The target is an Hsp70 family protein from Candidatus Methanomassiliicoccus intestinalis.

Target sequence: MKVYLGIDLGTTNSCISRITDMEDEPRVIETSASDKHTLPSVVSYEEDGIVVGDIAKQYLFDVKHKNKTIKLAKMYMGSEKRWKINENLSVTPVDVSAEVLKKLMEHYKNQYGNESYECIITCPANYMENKKILFWKQQKLLEFQLKVF

Starting nanobody, numbered sequentially: QVQLVESGGGLVQAGGSLRLSCAVSGRTDSVFNMGWFRQAPGKEREFVAGIIVIFNATYVADSAKGRFTISRDNAKNSVYLQMDSLKPEDTALYYCAASTEILGSSYGLARKYDYWGQGTQVTVSS

The structures and effects described here are computed predictions and may not reflect real binding.

## Round 1: I54M

Does I54M, in the binder's CDR2, weaken the interaction? No, predicted binding is essentially unaffected. Isoleucine rests against the target's L101, I120 and T122. Methionine, also hydrophobic but longer, keeps those contacts and reaches target I7 for no apparent benefit. The starting design remains the baseline.

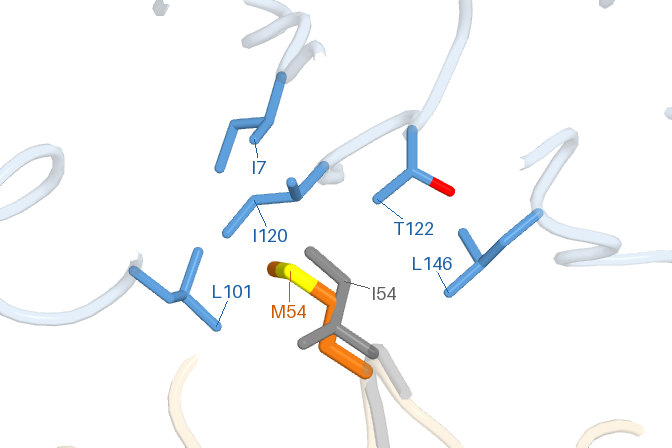
I54M beside I7, L101, I120 and T122, with the old side chain gray, the new one orange and target residues blue. In every panel, a dashed line is a polar contact in that particular model; the discussion ignores those that don't recur across predictions.

## Round 2: F55P and I102R

Would F55P in CDR2 and I102R in CDR3 be worth keeping together? No, predicted binding declines. Binder F55 lies against the target's L9, S97, A98 and L101, and binder I102 against its A98, L101, K102 and M105. The variant cannot be placed reliably. Proline constrains the backbone and arginine brings charge to a greasy patch, so either could be responsible.

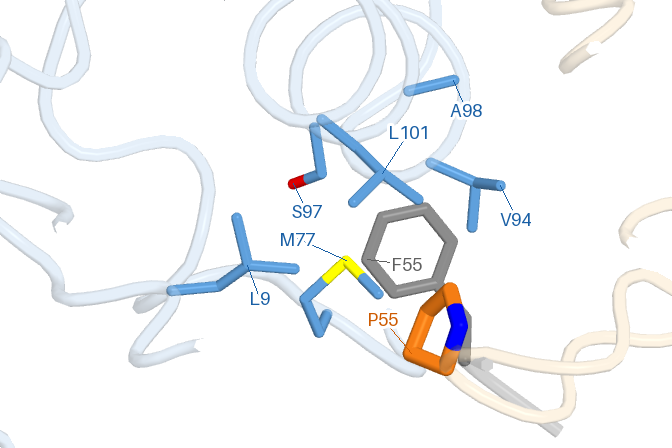
F55P overlaid on the earlier pose, near target L9, S97, A98 and L101.

## Round 3: A57S

Does A57S in CDR2 push affinity up or down? Neither, the prediction suggests. Alanine and serine both sit against target V94, so the added hydroxyl seems tolerated without contributing. The baseline stays.

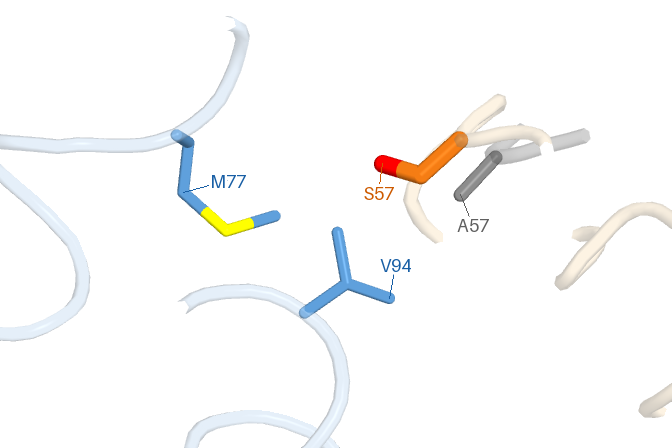
A57S near target M77 and V94.

## Round 4: I102E

Does I102E weaken the interaction? Yes, it is predicted to. With glutamate in place of the isoleucine that covers the target's A98, L101, K102 and M105, no dependable binding arrangement emerges. An acid might in principle pair with the target's lysine, but hydrophobic contact appears to matter more here.

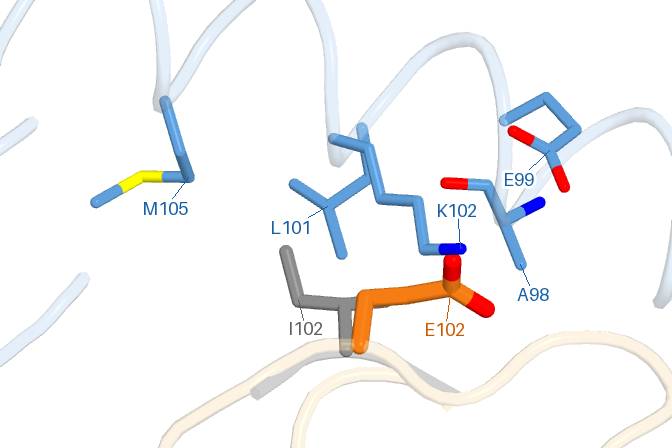
I102E overlaid on the earlier pose, near target A98, L101, K102 and M105.

## Round 5: S105F

If S105F in CDR3 were adopted, would it be worth keeping? No, modelled binding declines. The serine only grazes target D95, and with phenylalanine the binder's placement becomes uncertain. A bulky, nonpolar ring may fit poorly beside that acidic residue.

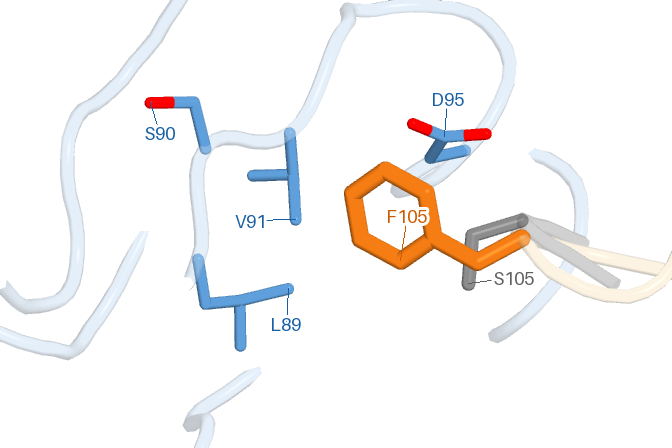
S105F overlaid on the earlier pose, near target V91 and D95.

## Round 6: R27N

Which way does R27N in CDR1 move affinity? Neither way, in the prediction. Arginine just brushes target S116, and asparagine makes no consistent contact. This position seems peripheral, and the change is not carried forward.

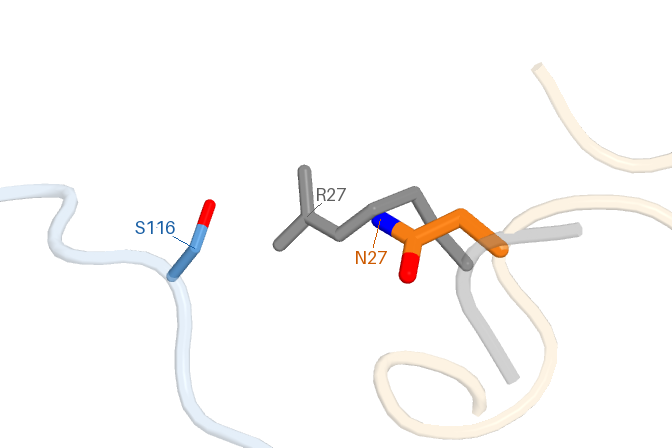
R27N near target S116.

## Round 7: S30V

Does S30V, also in CDR1, loosen the interaction? No, computed binding is about the same. Serine skims target Y117, while valine finds no lasting partner, so its hydrophobic surface apparently goes unused. The baseline is unchanged.

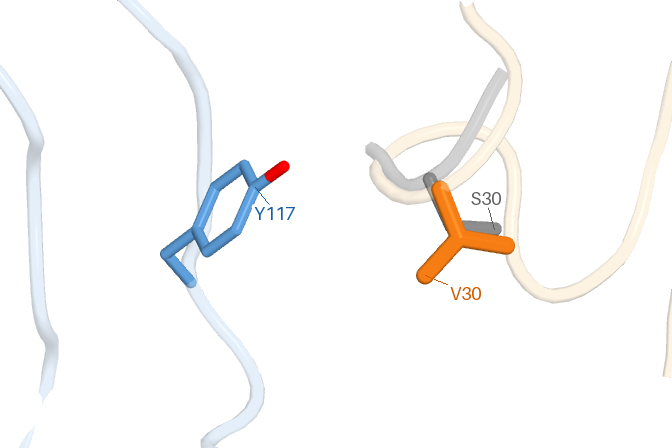
S30V near target Y117.

## Round 8: S105N

Would S105N be worth adopting? Yes, predicted binding improves. Where serine merely grazed target D95, asparagine rests against target I50 and forms a backbone hydrogen bond with target E99. Binder I54 loses contact with target I120, and binder I102 with target A98, but the trade looks favorable. A modest polar side chain seems to suit this spot better than phenylalanine's ring. This becomes the baseline.

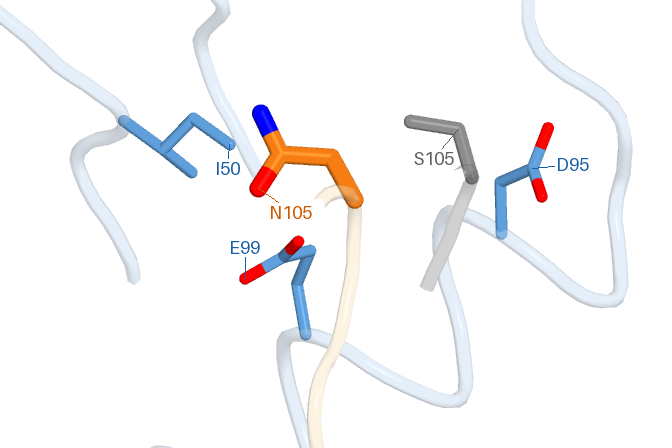
S105N among target I50, D95 and E99.

## Round 9: D29Y and G104R

Do D29Y in CDR1 and G104R in CDR3 push affinity up or down? Sharply down, by prediction. Binder D29 lightly touches the target's E118 and C119, and G104 its A98, E99 and K102. The variant has no convincing position on the target. Arginine may crowd the helix where glycine takes little room, but its effect cannot be separated from the tyrosine's.

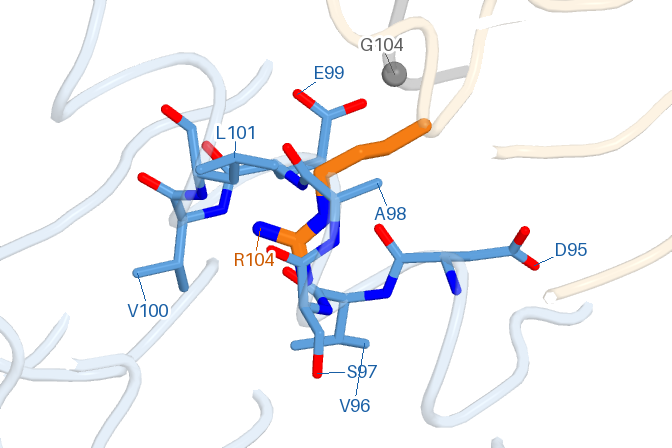
G104R overlaid on the earlier pose, near target A98, E99 and L101.

## Round 10: I52Y

Does I52Y in CDR2 weaken the interaction? No, the modelled interaction is essentially unaffected. Tyrosine presses against the target's V94 and A98, which isoleucine only brushes. Binder D29, F55 and I102 also gain contacts, but N105 loses both target I50 and its hydrogen bond to target E99. Gains and losses may cancel, and the baseline keeps isoleucine.

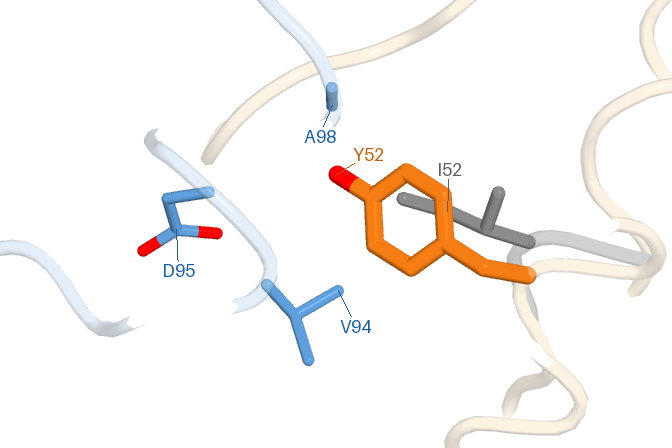
I52Y near target V94, D95 and A98.

## Round 11: F55L

If F55L were adopted, would it be worth keeping? Yes, binding is expected to improve. Phenylalanine touches the target's L9, M77, S97, A98 and L101, while leucine retains only S97 and L101, and the binder shifts. Binder I54 trades target T122 for I120, and binder I102 regains target A98. Meanwhile, binder N105 leaves target I50, and binder E101 loses a salt bridge to target K109.

These contacts don't readily explain the gain, though a smaller hydrophobic side chain may let the loops settle better. F55L joins the baseline.

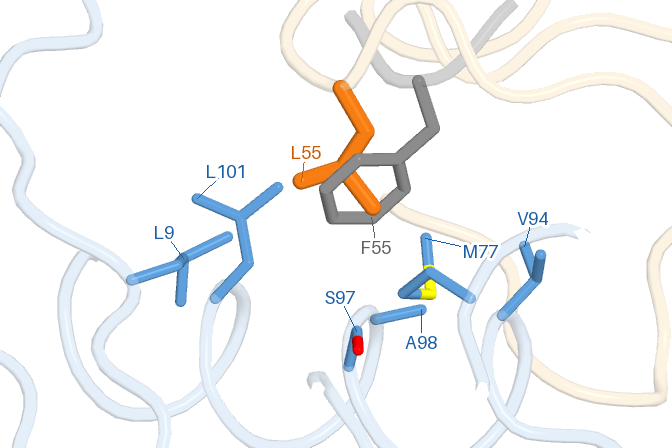
F55L among target L9, M77, S97, A98 and L101.

## Round 12: Y59R

Does Y59R in CDR2 raise or lower affinity? It raises predicted affinity. Tyrosine leans on target V94 and hydrogen-bonds to target D95. Arginine keeps the V94 contact and forms a salt bridge with D95, while binder I52 gains contact with target A98. A long hydrocarbon stem with a positive tip plausibly suits a valine next to an aspartate. Y59R is carried forward.

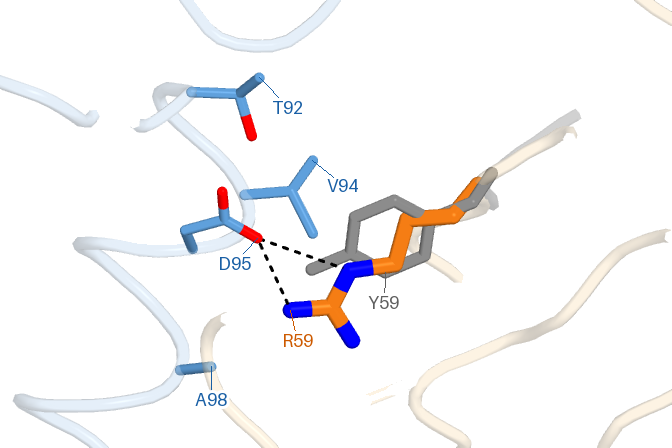
Y59R beside target V94 and D95.

## Round 13: T58F and I102S

Do T58F in CDR2 and I102S weaken the interaction? Yes, the predicted loss is large. Binder T58 only skims target V94, whereas I102 covers the target's A98, L101, K102 and M105. With both replaced, the binder has no reliable placement. Losing isoleucine's hydrophobic bulk would fit round 4, though T58F may contribute too.

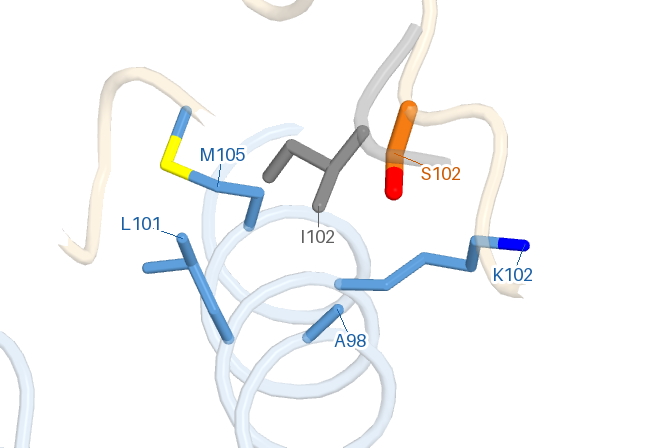
I102S overlaid on the earlier pose, near target A98, L101, K102 and M105.

## Round 14: V53S

Would V53S in CDR2 be worth keeping? No, computed binding falls steeply. Valine and serine both make only glancing contact with target V148, which explains little. However, binder I52 loses target A98, and binder L55 loses a contact it has in this baseline with target L9. Valine may help hold the loop in shape.

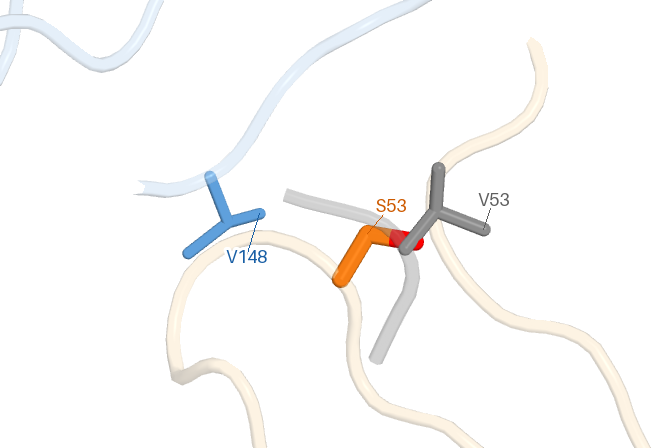
V53S near target V148, with the old binder overlaid on the new pose.

## Round 15: I52E and A110P

Do I52E and the CDR3 change A110P push affinity up or down? Up, according to the prediction. Glutamate sits against target A98 as isoleucine did, and neither residue at binder position 110 consistently touches the target. Binder F32 gains target Y117, L55 gains target A98, and N105 hydrogen-bonds to target Y45. Binder D29 loses a backbone hydrogen bond to target Y117, and I102 loses target A98.

The benefit may be indirect, perhaps through proline stiffening CDR3, but neither change can be credited alone. Both enter the baseline.

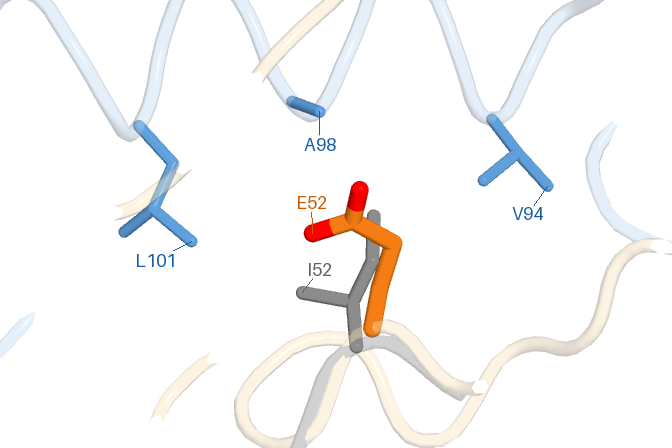
I52E near target V94, A98 and L101.

## Round 16: S30V and I54W

Do S30V and I54W together weaken the interaction? Yes, modelled binding is much weaker. Valine again gives up serine's light touch on target Y117. Tryptophan keeps target L101 but exchanges I120 for I7, while binder N105 gains target D95. S30V alone was neutral on an earlier baseline, so suspicion falls on tryptophan, which may be too bulky for a site that accepts methionine. The baseline stands.

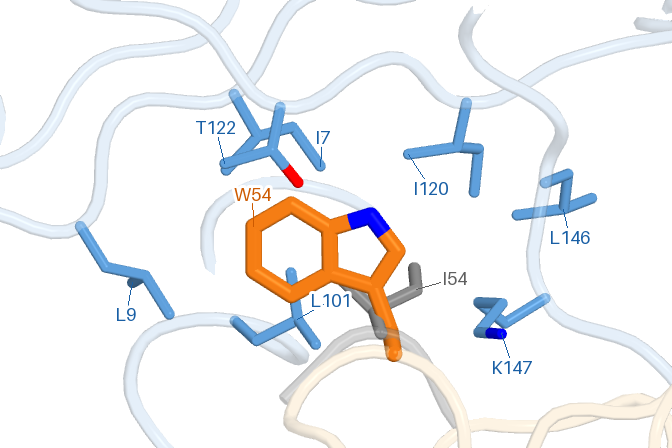
I54W among target I7, L101, I120 and T122.

## What this target wants

The best design comes from round 15. It carries I52E, F55L, Y59R, S105N and A110P, and is predicted to bind far better than the start, with a confidently modelled interface.

Final sequence: QVQLVESGGGLVQAGGSLRLSCAVSGRTDSVFNMGWFRQAPGKEREFVAGIEVILNATRVADSAKGRFTISRDNAKNSVYLQMDSLKPEDTALYYCAASTEILGNSYGLPRKYDYWGQGTQVTVSS

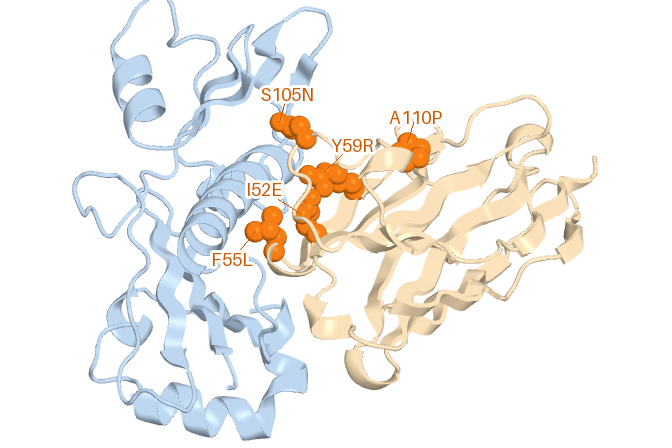
The final complex, with the target pale blue, the binder pale orange and side chains that differ from the start as orange spheres.

The predictions favor a hydrophobic center built from medium-sized side chains. Binder I54, L55 and I102 converge on target L101, with I54 extending to the target's I120, L55 to its S97 and A98, and I102 to its K102 and M105. Binder F32 adds an aromatic ring against target Y117 and I120, and a small residue at binder 57 sits against target V94.

Around that center, they favor matched polar groups. Binder R59 pairs with target D95, framework K65 pairs with target E80, and binder N105 rests on target Y45 and I50 while hydrogen-bonding to Y45 and, through backbone, to E99. The binder's E52 and P110 are supported only as a pair.

They disfavor charged or small polar replacements for binder I102, serine in place of V53, phenylalanine at 105 and probably tryptophan at 54. Extra bulk and extra contacts do not reliably improve predicted binding to this target.